Researcher: The target is a bacterial WG repeat-containing protein: MLNEITLIMAKKDDLWGVINLKGETVVNFEFKEVTVHEDFDLIQVENESGVGFYDTNGKKLVPCSYKDSKRPFGYNHIPVLNEFWGLIDRNGNYIIKDNYLDIEGFINRNMIFLKNVEKKWGAVNVNLNLIIPFVYDDIRIVW

The starting minibinder is: MSAVEKEREEFKKDLKALIERIREVLKYIEEHGNGTEEEIEFLEEGEEILEEILEIISDPEMTEEEFENYFFYAGEQYVVIKKRVREIVRRVN

Here is the predicted structure of the unmutated complex.
């Protein structure tokens, strides 16, 4: 039988944490919400200061400060919200500064869709090269 | 060490771990005769892709800018392969 690493979101004393199958604590029980993004080796956490991130080994990556997040676009591409949407890496450095009204990403297409402050959608790649000009009032992505 | 170089070294560790995991899974499947042809091909191709990525990002001539650009592709290959490896493990166990 192959060993399988499984993380369990658990609540203890009214606070959420993460344990492994051996019952060892991976993320301490100090959060009002936790979400394991297993496919991206990320654990999203939330406290009174906001949203932050750990890796699946329990290393703190990004302290809690963001108003919101979405499902990661990739291993090193995490959408985060303050007053505006941006994209950070696993170290909390902005890949795309928080200047956008909305953001959507596609892992296997190297495409990041952004809604700018003029309410137009466009798309860039990770190097911020323009792929689709910011001229569309709305987009709807099938899948 | 810069933040980019630290990220590069941590990703090398992740790649090595997944490569070894794939080798472990291939060995398990061989011992039990319980892998499909498609699963074995995916694991073998996945290992080759990861080994190539590891070789490329281990090149001391690769600049930080070149790594950052390549990392979008490399990170996506890593998570796609890791996800499928996990699915295969759950099926064959």
């Amino acid at each position: 039988m192959l060993n399988e690493i499984t993380l369990i979101m658990a609540k203890k004393d009214d606070l959420w944490g993460v344990i492994n199958l051996k019952g060892e604590t991976v993320v301490n029980f100090e959060f009002k919400e936790v979400t394991v993004h297993e496919d991206f080796d990320l654990i999203q956490v939330e406290n009174e200061s906001g949203v932050g991130f750990y890796d699946t080994n329990g290393k703190k990556l990004v302290p809690c400060s963001y108003k919101d997040s979405k499902r990661p676009f990739g291993y090193n591409h995490i959408p985060v919200l303050n007053e505006f949407w941006g994209l950070i890496d696993r170290n909390g450095n902005y890949i795309i500064k928080d200047n956008y009204l909305d953001i959507e990403g596609f892992i296997n297409r190297n495409m990041i869709f952004l809604k700018n402050v003029e309410k137009k959608w466009g798309a860039v790649n990770v190097n911020l090269n323009l792929i689709i000009p910011f001229v569309y009032d709305d987009i709807r992505i099938v899948w | 060490m810069s933040a980019v170089e630290k990220e590069r070294e941590e990703f090398k560790k992740d790649l090595k771990a997944l490569i070894e995991r794939i080798r472990e899974v291939l060995k398990y499947i061989e011992e039990h005769g319980n892998g499909t042809e498609e699963e074995i091909e995916f694991l073998e191709e996945g290992e080759e892709i990861l080994e190539e990525i590891l070789e490329i990002i281990s090149d001391p001539e690769m600049t930080e800018e070149e790594f950052e650009n390549y990392f979008f592709y490399a990170g996506e290959q890593y998570v796609v392969i890791k996800k499928r490896v996990r699915e295969i493990v759950r099926r064959v166990n």

Modeller: Every structure and binding outcome discussed here is a computational prediction, not a measurement.

Researcher: The first trial is V25R, in the binder's helix 1. Does it tighten or loosen binding?

Modeller: It is predicted to loosen it. A small hydrophobic side chain becomes long and charged, but neither design can be placed reliably on the target, so contacts offer no explanation. The starting design remains our reference, the best design so far.

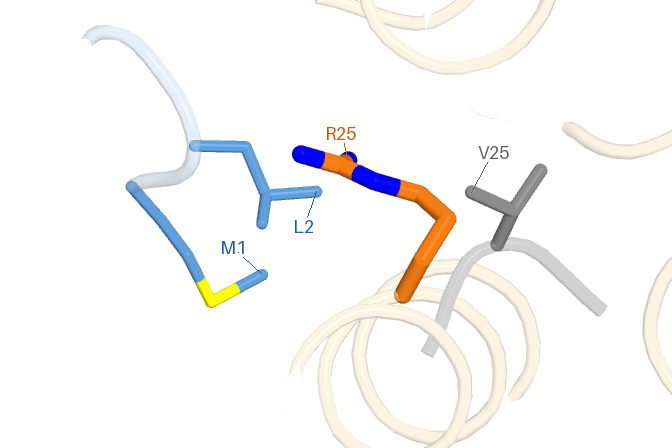
Binder mutation V25R with target M1 and L2, showing the old side chain in gray, the new one in orange and target residues in blue. Here and below, any dashes link polar atoms that lie close in one sampled model; the description keeps to bonds found in a majority of the models.

Researcher: Is there any binding benefit from N69E, in helix 3?

Modeller: No predicted benefit, and no harm. The glutamate adds a negative charge but finds no consistent partner on the target. The mutation is not kept.

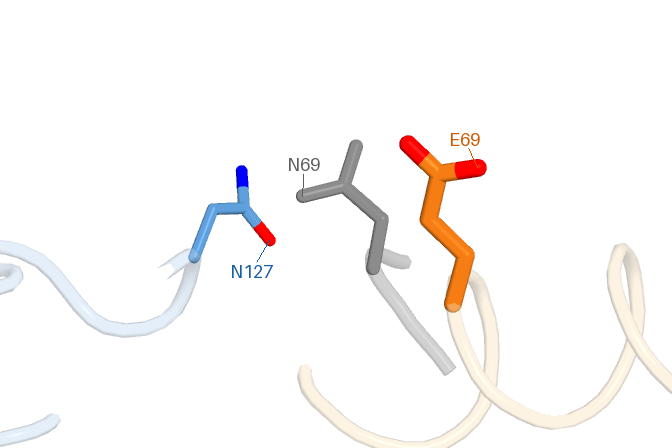
Binder mutation N69E with target N127.

Researcher: How does F72Y, in the same helix, stack up against the reference?

Modeller: Roughly level in predicted binding. The tyrosine rests against target I107, N110 and V126, a reasonable setting for a ring with a polar tip, but this brings no advantage. The reference stands.

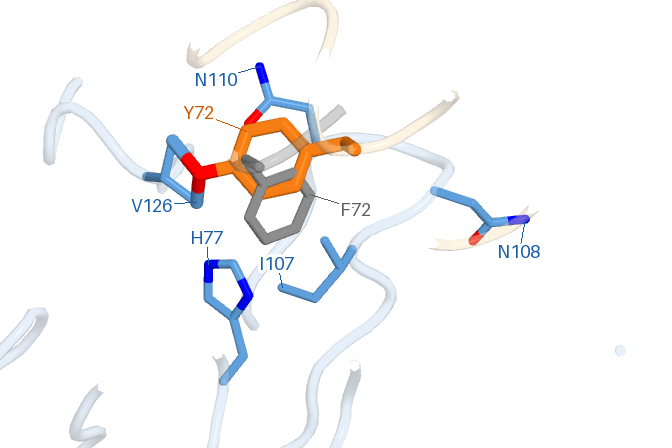
Binder mutation F72Y with target H77, I107, N108, N110 and V126.

Researcher: Would swapping the reference for F71N/K82F improve our hit?

Modeller: No, it is a predicted setback. Helix 3 loses a ring at one position and trades a positive charge for a ring at another. Neither design has a dependable binding mode, and the two effects cannot be separated. Both mutations are dropped.

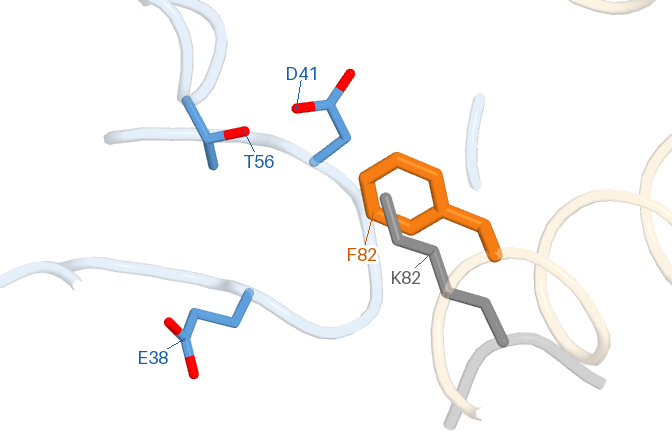
Binder mutation K82F with target E38, D41 and T56.

Researcher: With D14R, in helix 1, is binding tightened or loosened?

Modeller: Greatly tightened, by prediction, and the binder now takes up a defined position. Its R14 lies against target D41, forms salt bridges with D41 and D55, and hydrogen-bonds to T56, though the positive target R90 is close. The old aspartate would probably be repelled by this acidic patch, which arginine complements. D14R becomes the reference.

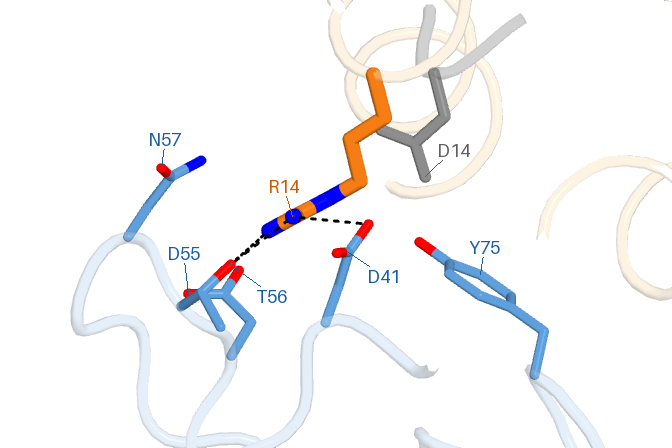
Binder mutation D14R with target D41, D55, T56, N57 and Y75.

Researcher: Any binding benefit from F72N, in helix 3?

Modeller: Yes, a predicted benefit. The phenylalanine sits against target H77, I107 and V126, whereas the smaller, polar asparagine only grazes H77 and V126. Reduced contact does not explain the gain, but the ring is apparently dispensable. The reference now carries D14R/F72N.

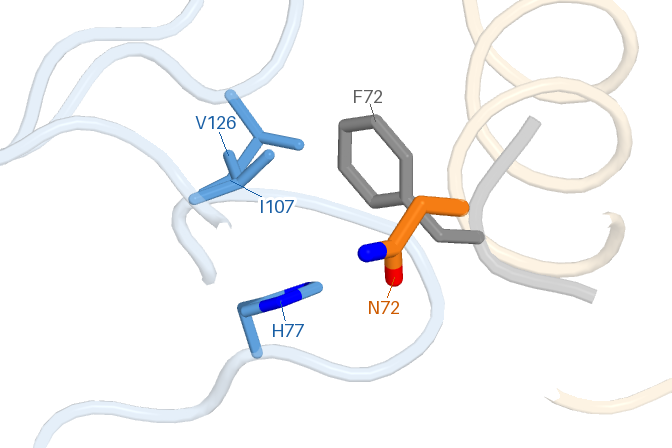
Binder mutation F72N with target H77, I107 and V126.

Researcher: How does N93K, at the binder's C-terminus, compare with that reference?

Modeller: Behind it in predicted binding. The asparagine nestles against target L2 and E4, hydrogen-bonding to E4 and the L2 backbone. Lysine merely brushes E4, despite their opposite charges. Binder E24 and V25 also lose their contact with target L2, and binder Y28 with target M1, so the asparagine may help hold the target's N-terminus in place. It stays.

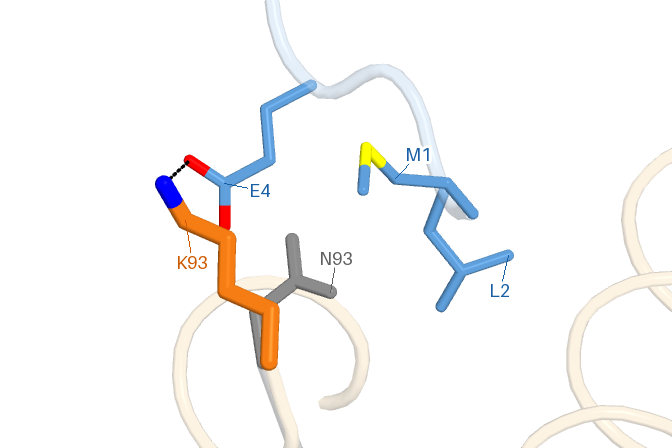
Binder mutation N93K with target M1, L2 and E4.

Researcher: Would adopting K82R, in helix 3, improve our hit?

Modeller: No, it is a large predicted setback. The lysine lies along target E38 and D39, hydrogen-bonds to the E38 backbone and forms salt bridges with E38 and D41. Arginine keeps the backbone bond, touches target D41 and hydrogen-bonds to T56, but loses the salt bridges. Other contacts shift too: binder R86 pairs with target E38, while binder R14 stops resting on target D41 and bonds to N57. The site seems to need lysine's shape as well as its charge, so lysine is kept.

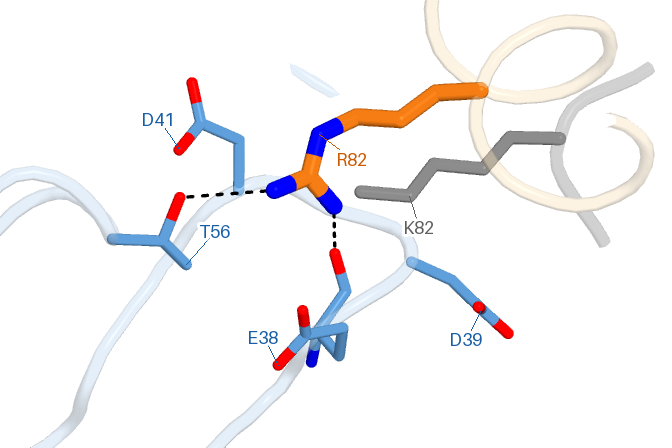
Binder mutation K82R with target E38, D39, D41 and T56.

Researcher: Does F71V, in helix 3, tighten or loosen binding?

Modeller: It loosens it, as modelled. The phenylalanine leans on target Y75 and N76, while valine hardly reaches N76 and is probably too short to replace the ring. Binder E7 gains a hydrogen bond to target N91, but binder K82 loses its close fit with target E38. The reference is unchanged.

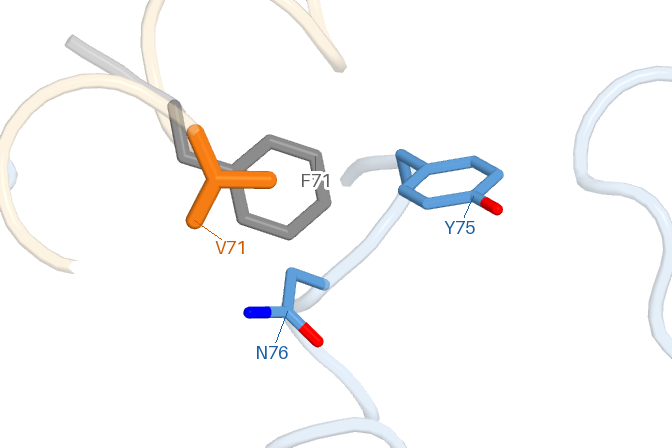
Binder mutation F71V with target Y75 and N76.

Researcher: Is there any benefit from R21L/Y78D, in helices 1 and 3?

Modeller: None. The pair is a severe predicted liability, leaving no reliable docking arrangement. In the reference, binder R21 hydrogen-bonds to the backbone of target N3, and binder Y78 fits against target D41 and Y75, hydrogen-bonding to D41. Leucine's side chain cannot make such a bond, and aspartate would bring negative charge to an acidic patch. Either could be responsible, and neither is kept.

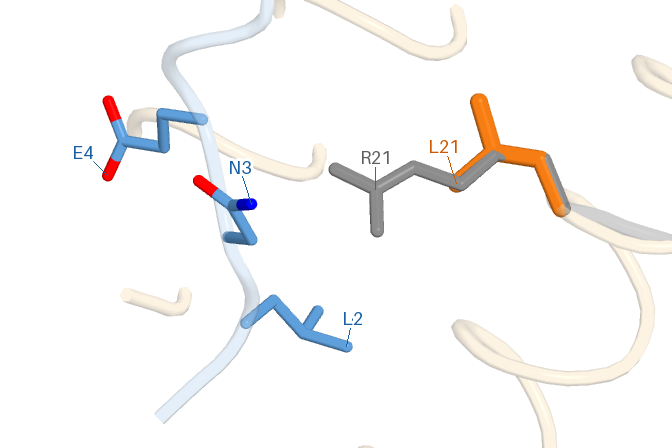
Binder mutation R21L, with the variant laid onto the earlier design's pose, alongside target L2, N3 and E4.

Researcher: How does R14K/V79Y, also in helices 1 and 3, stack up?

Modeller: Far behind the reference in predicted binding, with its placement uncertain. Lysine keeps the charge of binder R14 but may not reproduce its bonds to target D41, D55 and T56. Binder V79 tucks against target F40 and Y75, where tyrosine may be too bulky. This trial cannot distinguish those explanations, and both mutations are discarded.

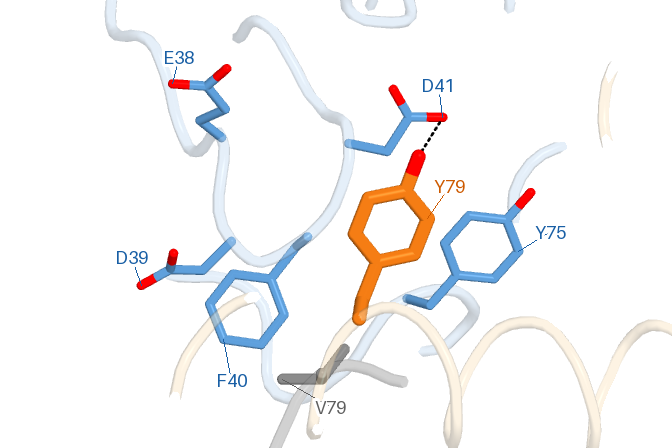
Binder mutation V79Y with target E38, D39, F40, D41 and Y75.

Researcher: Would switching to F71W/V89F, both in helix 3, improve our hit?

Modeller: No, the computed setback is large. Tryptophan still meets target Y75 and N76. Binder V89 touches target L2 and E4, but its replacement keeps only E4. Binder K82 and R86 also stop nestling against target E38, and binder N93 loses its hydrogen bond to target E4. The added bulk may disturb the wider fit, though neither mutation can be blamed alone. The reference stands.

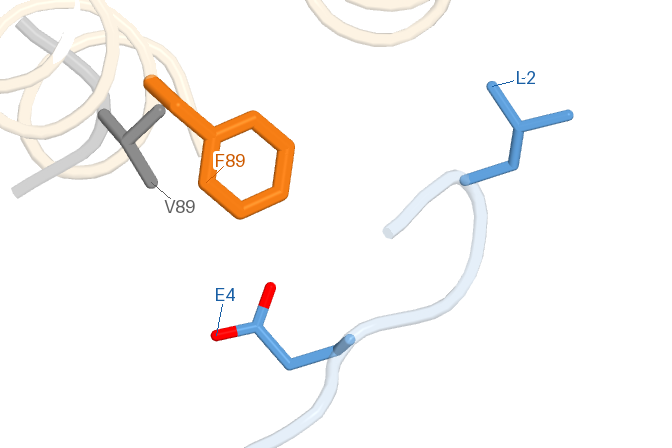
Binder mutation V89F with target L2 and E4.

Researcher: With E10Y/K13E, in helix 1, is binding tightened or loosened?

Modeller: Tightened, according to the prediction. Binder E10 hydrogen-bonds to target N57 but sits near the similarly charged D55. Tyrosine removes that charge, lies against target D41, D55 and N57, and hydrogen-bonds to both the side chain and backbone of T56. Binder K13 has no lasting contact, and E13 only skims target N57.

Meanwhile, binder R14 gives up its bonds to target D55 and T56 and its proximity to R90, and binder K6 comes near the like-charged target K59. The contacts point toward the tyrosine, but this trial alone cannot assign credit. Both mutations join the reference.

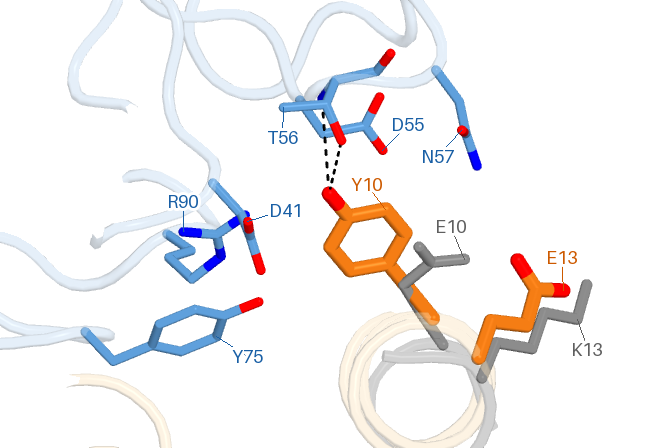
Binder mutations E10Y/K13E with target D41, D55, T56, N57, Y75 and R90.

Researcher: Any binding benefit from Y10E, which restores that glutamate while keeping binder E13?

Modeller: None. It is a predicted liability. Glutamate forms a salt bridge with target K59, and binder R14 regains its bonds to target D55 and T56, again near R90. These apparently do not make up for the tyrosine's contacts, and binder E76 also loses its hydrogen bond to the target Y75 backbone. This isolates a contribution from binder Y10, which stays.

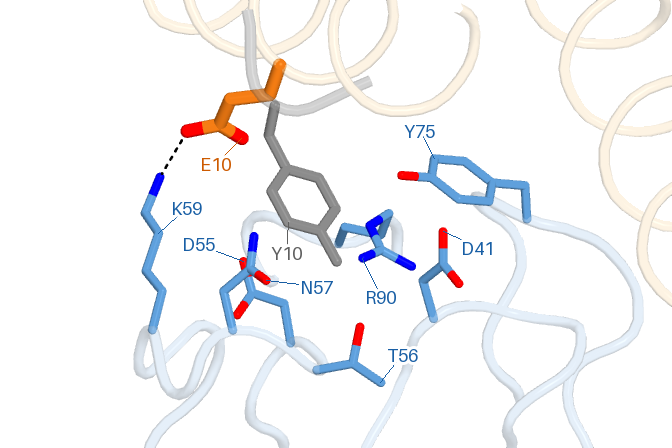
Binder mutation Y10E with target residues including D41, D55, T56, N57 and K59.

Researcher: How does E7K, in helix 1, measure up to the reference?

Modeller: Roughly level in modelled binding. Both side chains make only glancing contact with target N76, R90 and N91, and lysine also grazes D89. The position seems too peripheral for a charge reversal to matter, and the mutation is not carried forward.

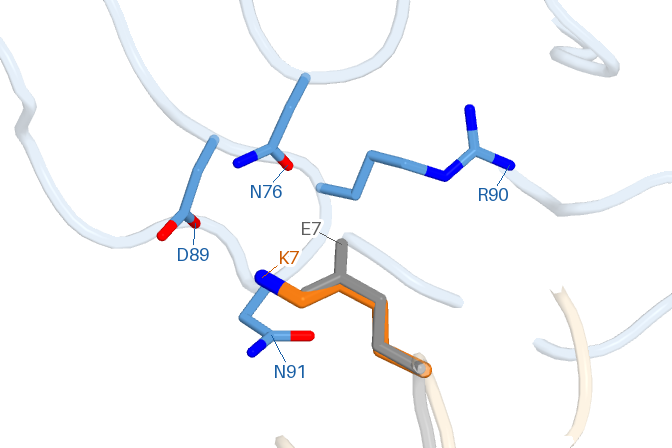
Binder mutation E7K with target N76, D89, R90 and N91.

Researcher: Would replacing the reference with Y10Q improve our hit?

Modeller: No, it is a major predicted setback. Glutamine just brushes target K59, abandoning the tyrosine's contacts with D41, D55, T56 and N57, although binder R14 again recovers its former partners. Like glutamate, it lacks the broad ring that seems to suit this surface. It also lacks glutamate's salt bridge, which may explain the larger loss. Tyrosine is retained.

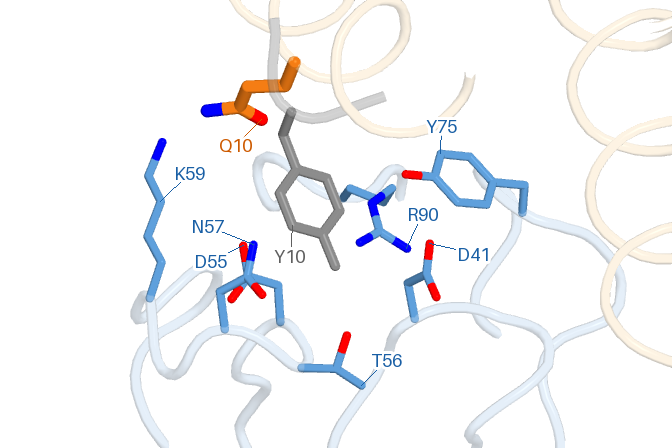
Binder mutation Y10Q with target residues including D41, D55, T56, N57 and K59.

Researcher: Does E76R/R86Q, in helix 3, tighten or loosen binding?

Modeller: It is expected to loosen it sharply. Binder E76 hydrogen-bonds to the target Y75 backbone and rests on I107, whereas arginine lies against target N108 instead. Binder R86 runs along target E38 and forms a salt bridge with D39, while neutral glutamine finds no stable partner. Both positions lose their original contacts, so their shares of the loss are unknown. Neither mutation is kept.

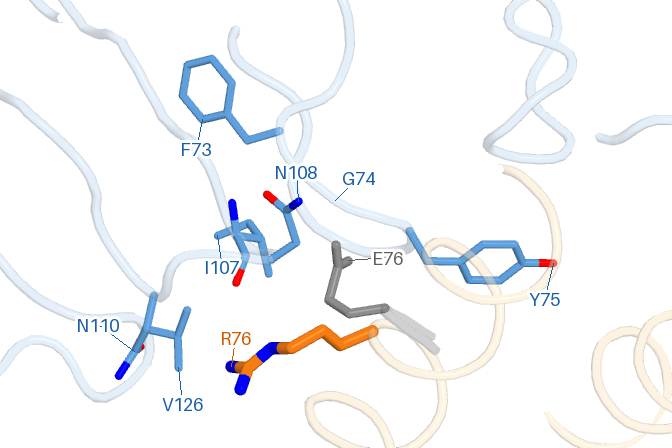
Binder mutation E76R with target residues including Y75, I107 and N108.

Researcher: Is there any binding benefit from K82P?

Modeller: None. It is a serious predicted liability, and the binder no longer has a well-defined place on the target. Proline removes the charge that pairs with target E38 and D41, and, lacking a backbone amide hydrogen, may also distort helix 3. The reference keeps its lysine.

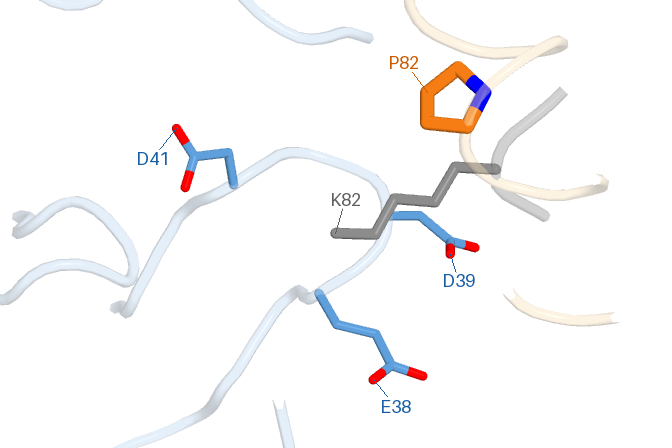
Binder mutation K82P with target E38, D39 and D41.

Researcher: How does N93K stack up now that the reference includes E10Y/K13E?

Modeller: Behind it again in predicted binding. This time lysine keeps the hydrogen bond to the target L2 backbone and lies against E4, but loses the asparagine's hydrogen bond to E4 and its close fit with M1 and L2. Binder Y28 again loses target M1. In both backgrounds, the short amide seems the better match for the target's N-terminus, so it stays.

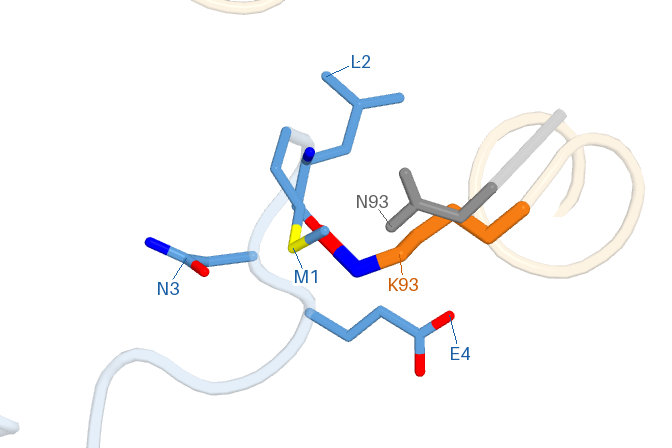
Binder mutation N93K with target M1, L2, N3 and E4.

Researcher: Which design is best overall?

Modeller: The one carrying E10Y/K13E/D14R/F72N, which is predicted to bind far better than the start and has a confidently modelled interface: MSAVEKEREYFKERLKALIERIREVLKYIEEHGNGTEEEIEFLEEGEEILEEILEIISDPEMTEEEFENYFNYAGEQYVVIKKRVREIVRRVN

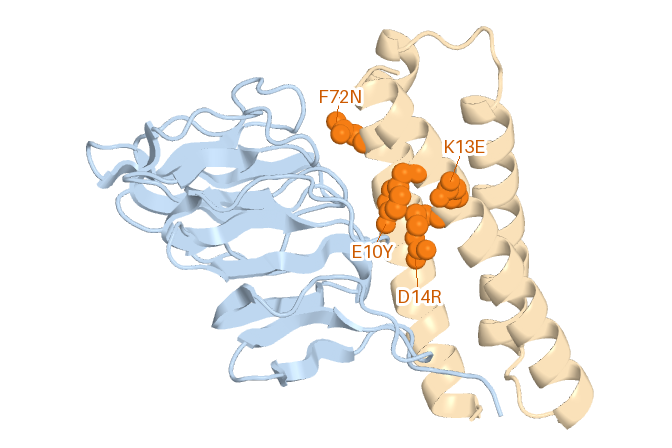
The whole final complex, with the target in pale blue, the binder in pale orange and side chains that differ from the start as orange spheres.

Researcher: What does this target want from a binder?

Modeller: The predictions favor positive side chains on helices 1 and 3 facing target E38, D39 and D41. That means arginine at binder position 14, the largest gain, and lysine specifically at 82, with binder R86 alongside. Tyrosine is favored at binder position 10, where it combines ring contact with hydrogen bonds along the target's D55 to N57 loop.

Around target Y75, the modelled interface uses the aromatic or hydrophobic binder residues F11, F71, Y78 and V79, plus a hydrogen bond from binder E76. At the target's N-terminus, binder E24, V25, Y28 and V89 supply close contact, while R21 and N93 supply hydrogen bonds. Within these groups, single mutations best support phenylalanine at 71 and asparagine at 93; the other roles rest mainly on contacts or paired mutations.

The predictions also prefer asparagine to phenylalanine at binder position 72 and tolerate either charge at 7. They argue against aspartate at 14, giving up the ring at 10 or 71, lysine at 93, and replacing lysine at 82, even with arginine. Extra bulk at 71, 79 or 89 also looks risky, though that evidence comes only from paired mutations.